Fitting a nanobody to the helices of ribosomal protein uL29

A helical surface that mixes greasy and charged side chains poses a double problem: a binder must cover the nonpolar parts without stranding the neighboring charges away from water or a partner. Here the surface belonged to large ribosomal subunit protein uL29 from a Candidatus Gottesmanbacteria bacterium, and the binder was a nanobody. Every structure below, and every gain, loss or neutral effect, was computed rather than measured.

Target sequence: MKRKDFQNLRQKEEGELNTLLSSLDKEVVKLNLNIKMRKEKNTSAIESKKKDIARILTILKERQLKNGKIS

Starting nanobody: DVQLVESGGGLVQPGGSLRLSCAYSGSVSRLRIADWYRQAPGKERELVAGIMSVNYNSADSTNYADSVKGRFTISRDSAKNTVYLQMNSLKPEDTAVYYCNALLEVSGVNRFYWGQGTQVTVSS

Structure prediction before any mutation:
Amino acid sequence: MKRKDFQNLRQKEEGELNTLLSSLDKEVVKLNLNIKMRKEKNTSAIESKKKDIARILTILKERQLKNGKIS
Amino acid sequence: DVQLVESGGGLVQPGGSLRLSCAYSGSVSRLRIADWYRQAPGKERELVAGIMSVNYNSADSTNYADSVKGRFTISRDSAKNTVYLQMNSLKPEDTAVYYCNALLEVSGVNRFYWGQGTQVTVSS
Repeated sequence: MKRKDFQNLRQKEEGELNTLLSSLDKEVVKLNLNIKMRKEKNTSAIESKKKDIARILTILKERQLKNGKIS
Repeated sequence: DVQLVESGGGLVQPGGSLRLSCAYSGSVSRLRIADWYRQAPGKERELVAGIMSVNYNSADSTNYADSVKGRFTISRDSAKNTVYLQMNSLKPEDTAVYYCNALLEVSGVNRFYWGQGTQVTVSS
């Protein structure tokens, strides 16, 4: 993830956040597979990706709360 | 078509228990966020409990409003496409319409959906 895109995460539209979420999901799957196959021992990369996923989900939840009045 | 339907509300005495269900339907591949909100007459809607699924290999993250912590438990059963709110030790101040709100993945796209709500009334 480019630093510019990460720093501007809260400004991205929902479609862009969905695209980032899909990309991060795929990266976590790949890293987990590499660890399971003993090709990668560094778990900090996975934890960093999981934190990015959690940030995106948190932003989406915060937007929903602000717009979630029943109409 | 995706729909969320709440059920399990009703009239209960103080100290009683209810289990609310939020069933989601349609071609849903994944649940990412599920939240229970409530709104009492004349009050703003408030978040009661939430569950977040960061990835398949991690346990869900849960959170609760201070007013319900220790009494309410959010959970889910993916096989049944249902989110639950177990409400124990109910008090009159828990009286409200309870709403389910979920971020669901359908055809690779995550979108929020709301249920229509279910009334919970705690009265002696």

Numbering runs sequentially along each chain, not by an antibody scheme. All changes were in the binder, each made on the best design so far.

The first variant changed N to R at position 101, a CDR3 residue that only grazed target Q64. This was predicted to be damaging. The arginine lay against Q64, but the binder shifted, parting its Y37 from target L65 and bringing its E105 near the like charge of target D25. The longer side chain probably required an awkward repositioning.

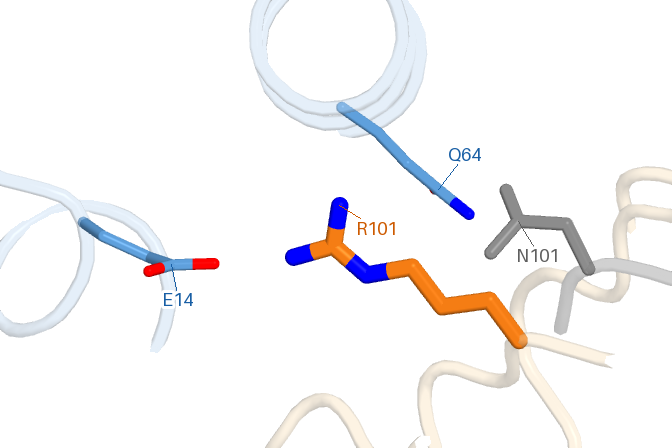
N to R at position 101 with target E14 and Q64, showing the old side chain in gray, the new in orange and target residues in blue. Throughout, dashed lines are the polar contacts of just the one model drawn; a bond that most other predictions lack is treated as absent in the text.

In CDR1, I to E at position 33 replaced a side chain resting against target L57 and K61. The variant was expected to be a far weaker binder, and no reliable complex emerged. Although glutamate can pair with lysine, placing a charge against the leucine was probably too costly.

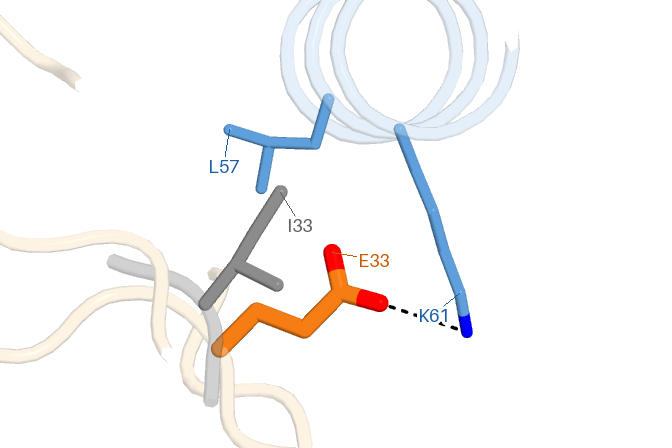
I to E at position 33, with target L57 and K61.

One variant combined N to L at position 57, which brushed target N32, with N to E at position 110, which hydrogen-bonded to target N18 through both backbone and side chain. The pair was predicted to be severely damaging and left the binding arrangement uncertain. This variant alone could not show which change was responsible.

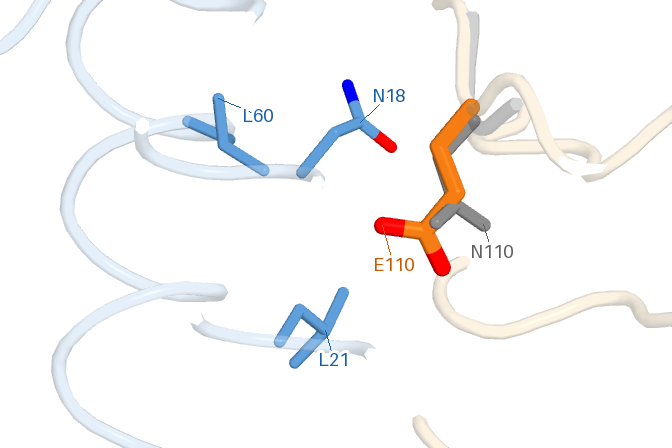
N to E at position 110, overlaid on the earlier design's pose, with target N18, L21 and L60.

In CDR2, M to N at position 52 accompanied S to Y at position 53. The methionine had leaned on target L57, which the serine scarcely reached. A weaker binder was expected. The new asparagine hydrogen-bonded to target K61, while the tyrosine still made little contact. Uncovering the leucine may have cost more than the bond returned, though the changes were not separated.

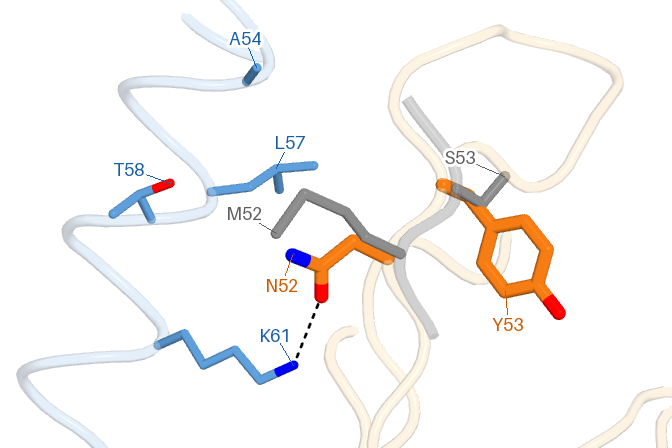
M to N at position 52 and S to Y at position 53, with target A54, L57, T58 and K61.

V to I at position 54 enlarged a residue nestled against target K50 and I53. The change was predicted to be tolerated, with no clear gain, and was not kept. Isoleucine held both contacts and added target A54, suggesting that either branched nonpolar side chain fitted.

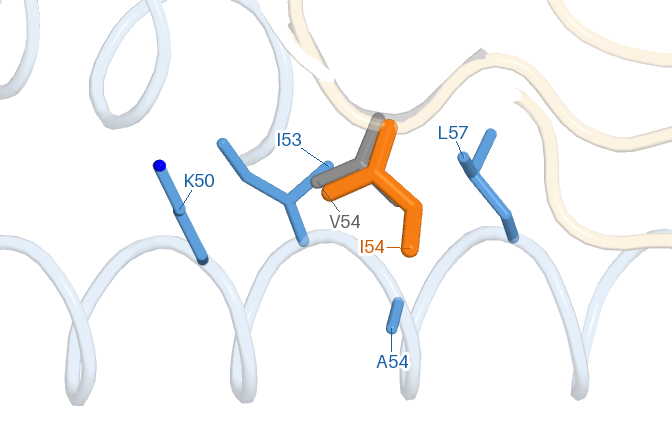
V to I at position 54, with target K50, I53, A54 and L57.

V to Y at position 109 altered a CDR3 residue at the fringe of target N18. This was predicted to be advantageous, and the variant became the best design so far. The ring lay across target G15 and N18. Glycine leaves an open patch on a helix, which a flat ring could plausibly cover where valine fell short.

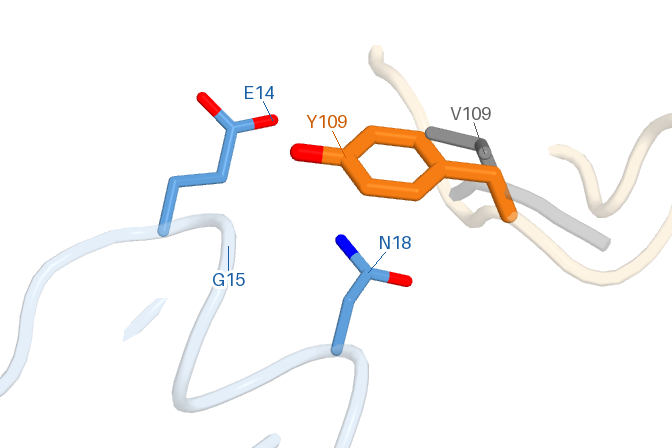
V to Y at position 109, with target E14, G15 and N18.

R to T at position 32 replaced an arginine that formed a salt bridge with target D25 and lay against target L57. The result was expected to be a much weaker binder, and it could not be placed with confidence. Arginine offers a charged tip on a long, partly nonpolar stem, and short, neutral threonine probably replaced neither.

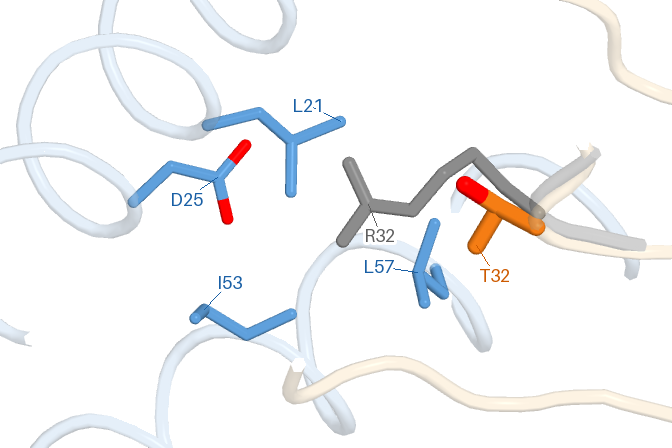
R to T at position 32, overlaid on the earlier design's pose, with target L21, D25, I53 and L57.

N to L at position 57, the residue just within reach of target N32, was then tried alone. A stronger binder was expected, and the change was carried forward. The leucine settled against target N32 and I46, while neighboring binder Y56 gained contact with target V29 and a hydrogen bond to N32. Added nonpolar contact probably helped. In hindsight, glutamate at position 110 was the likelier source of trouble in the earlier pair.

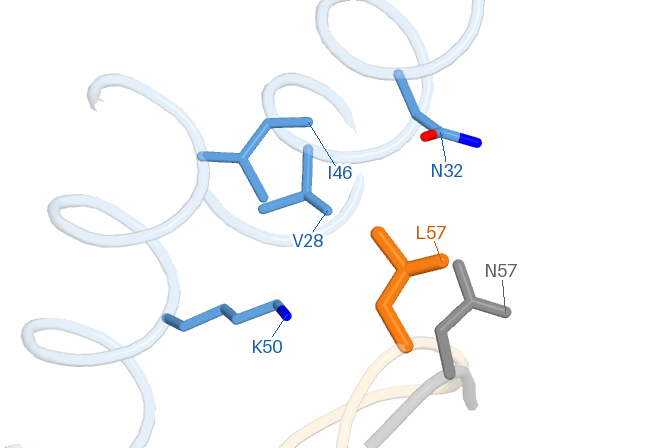
N to L at position 57, with target V28, N32, I46 and K50.

N to G at position 55, which lay against target K50, came together with N to S at position 110, the hydrogen-bonding partner of target N18. Together they were predicted to be advantageous, and both were kept. Glycine largely gave up K50, and serine retained only the backbone bond to N18. Binder Y56 left target V29 and N32 to lie against and hydrogen-bond with D25, binder R32 gained target L21, and the leucine at position 57 lost N32. Glycine's flexibility may have let CDR2 resettle, but neither change could be credited alone.

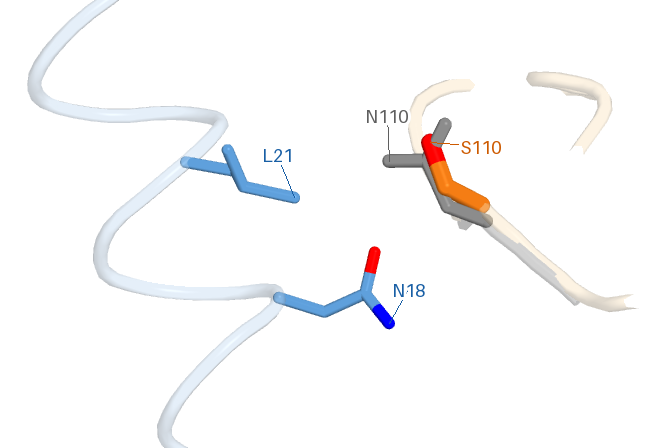
N to S at position 110, with target N18 and L21.

Another variant joined D to E at position 35, salt-bridged to target K61, with F to L at position 112, whose ring rested on target L60 and Q64. The predicted damage was large. The salt bridge survived, but the leucine traded L60 for target K61 and L65 and made a backbone hydrogen bond to Q64. The binder shifted, separating its Y37 from L65 and its Y56 from target D25. The local gains apparently came at the expense of the wider fit.

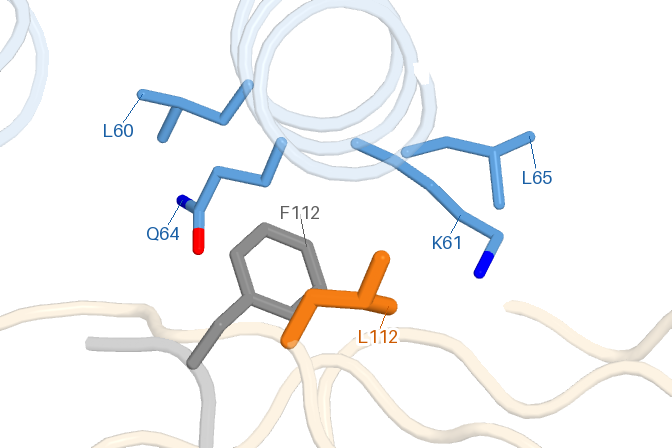
F to L at position 112, with target L60, K61, Q64 and L65.

R to Y at position 30, a salt-bridge partner of target D25, was paired with G to K at position 50, which skimmed target K61. The variant was expected to be a weaker binder. Neither new side chain made much contact, the salt bridge vanished, and binder I33 and D35 lay less closely against K61. Either the lost charge pair or one lysine set near another could have been responsible.

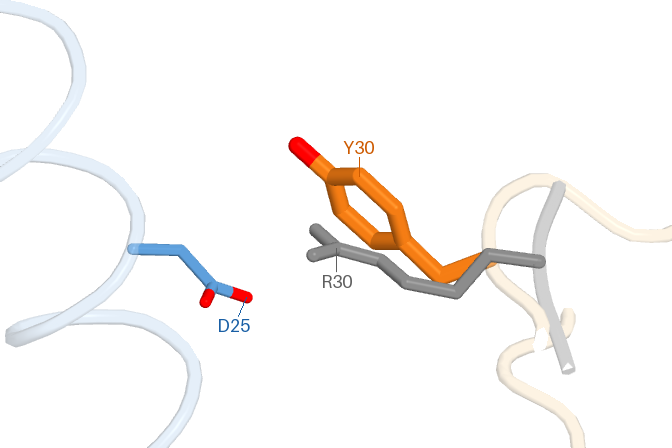
R to Y at position 30, with target D25.

S to T at position 58 added a methyl group to a residue in marginal contact with target K50. It was predicted to be tolerated, leaving the best design so far unchanged. Threonine hydrogen-bonded to K50, perhaps gaining little because water serves an exposed lysine about as well.

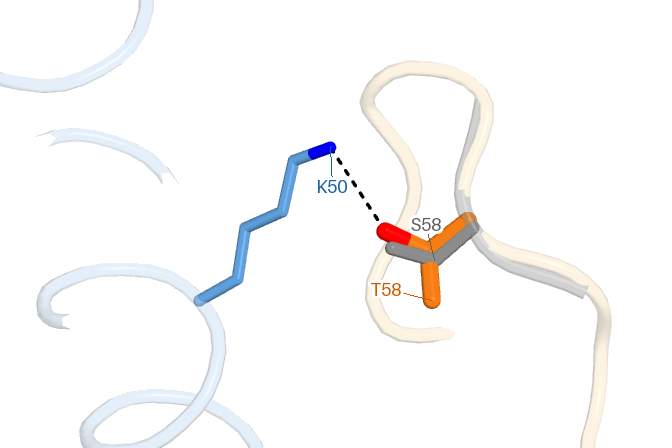
S to T at position 58, with target K50.

F to L at position 112 was also made alone, replacing the ring against target L60 and Q64. It was predicted to be damaging. Again the leucine left L60 for target K61 and L65, and the binder shifted, losing the hydrogen bond from its Y56 to target D25. The ring therefore seemed to help hold the binder in register. The loss was smaller than in the earlier pair, suggesting that glutamate at position 35 had added to it.

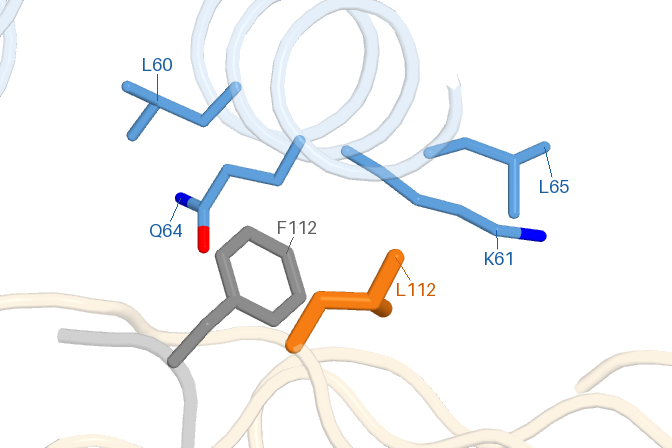
F to L at position 112, with target L60, K61, Q64 and L65.

D to E at position 35, the partner of target K61, was next combined with V to A at position 106, which had no lasting target contact. A weaker binder was expected. The salt bridge persisted and the alanine made no steady contact, but binder I33 lost K61 and binder Y56 lost target D25. The longer acid may have disturbed the spacing, although an effect of alanine on CDR3 could not be excluded.

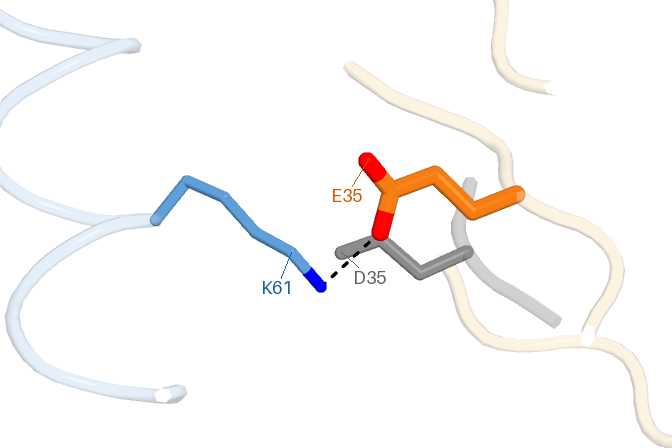
D to E at position 35, with target K61.

R to K at position 32 came with Y to F at position 56. The arginine had touched target L21 and L57 and paired with D25, while the tyrosine had lain against target D25 and V28, hydrogen-bonding to D25 and, through its backbone, to K50. These changes were predicted to be damaging. Lysine preserved the arginine's contacts, whereas phenylalanine lost the tyrosine's and moved to target V29. The missing hydroxyl was thus the likelier cause, though it was not isolated.

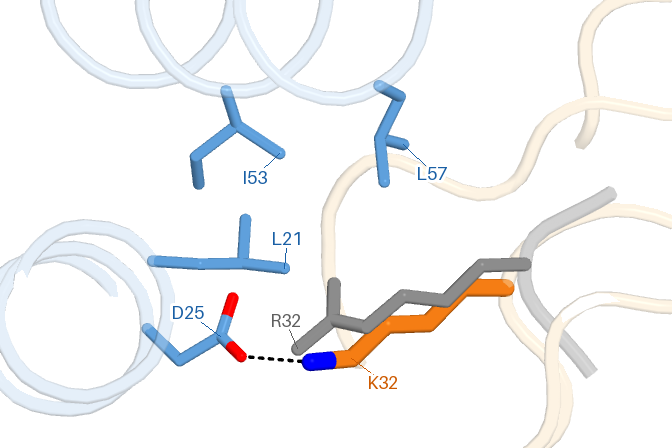
R to K at position 32, with target L21, D25, I53 and L57.

D to E at position 35, opposite target K61, was also paired with Y to V at position 56, the ring beside target D25, V28 and K50. This variant was expected to be a weaker binder. Glutamate kept its salt bridge, but binder I33 again lost K61, and valine made no sustained contact. Valine was probably too short to reach the helix, though either change could have contributed.

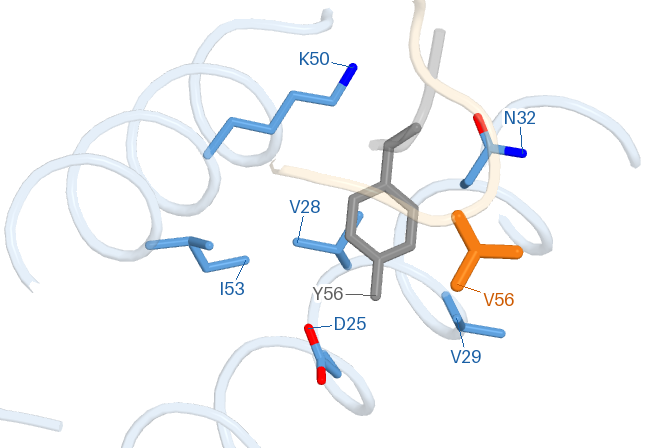
Y to V at position 56, with target D25, V28, V29, N32, K50 and I53.

The best design overall carried V to Y at position 109, N to L at position 57, N to G at position 55 and N to S at position 110. It was expected to be a far stronger binder than the start, and its interface was modelled with confidence.

Final nanobody: DVQLVESGGGLVQPGGSLRLSCAYSGSVSRLRIADWYRQAPGKERELVAGIMSVGYLSADSTNYADSVKGRFTISRDSAKNTVYLQMNSLKPEDTAVYYCNALLEVSGYSRFYWGQGTQVTVSS

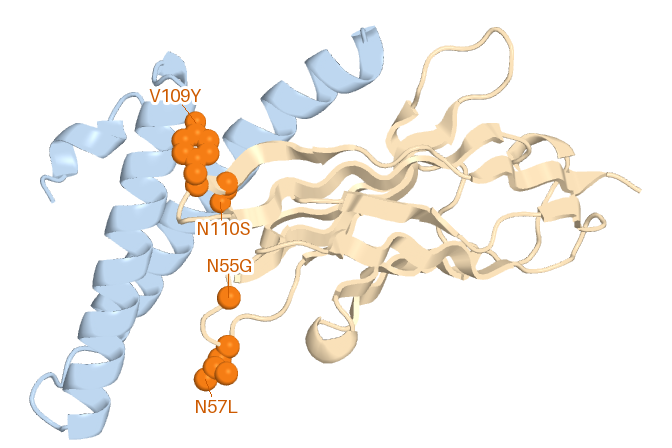
The whole final complex, with the target in pale blue, the binder in pale orange and side chains that differ from the start as orange spheres.

For this target, the predictions favored long, positive side chains at binder positions 30 and 32 and tyrosine at 56, all gathered around target D25. They favored nonpolar cover for target I53 and L57 from binder positions 33, 52 and 54, and a short acid at 35 facing target K61. In CDR3, they favored tyrosine at 109 over target G15 and N18, and phenylalanine at 112 against target L60 and Q64. Leucine at 57 was favored, as were glycine at 55 and serine at 110 when taken together. The clearest things to avoid were an acid at 33, a short neutral residue at 32, arginine at 101 and leucine at 112. Glutamate at 35 or 110 was also suspect, although each was seen only alongside other changes.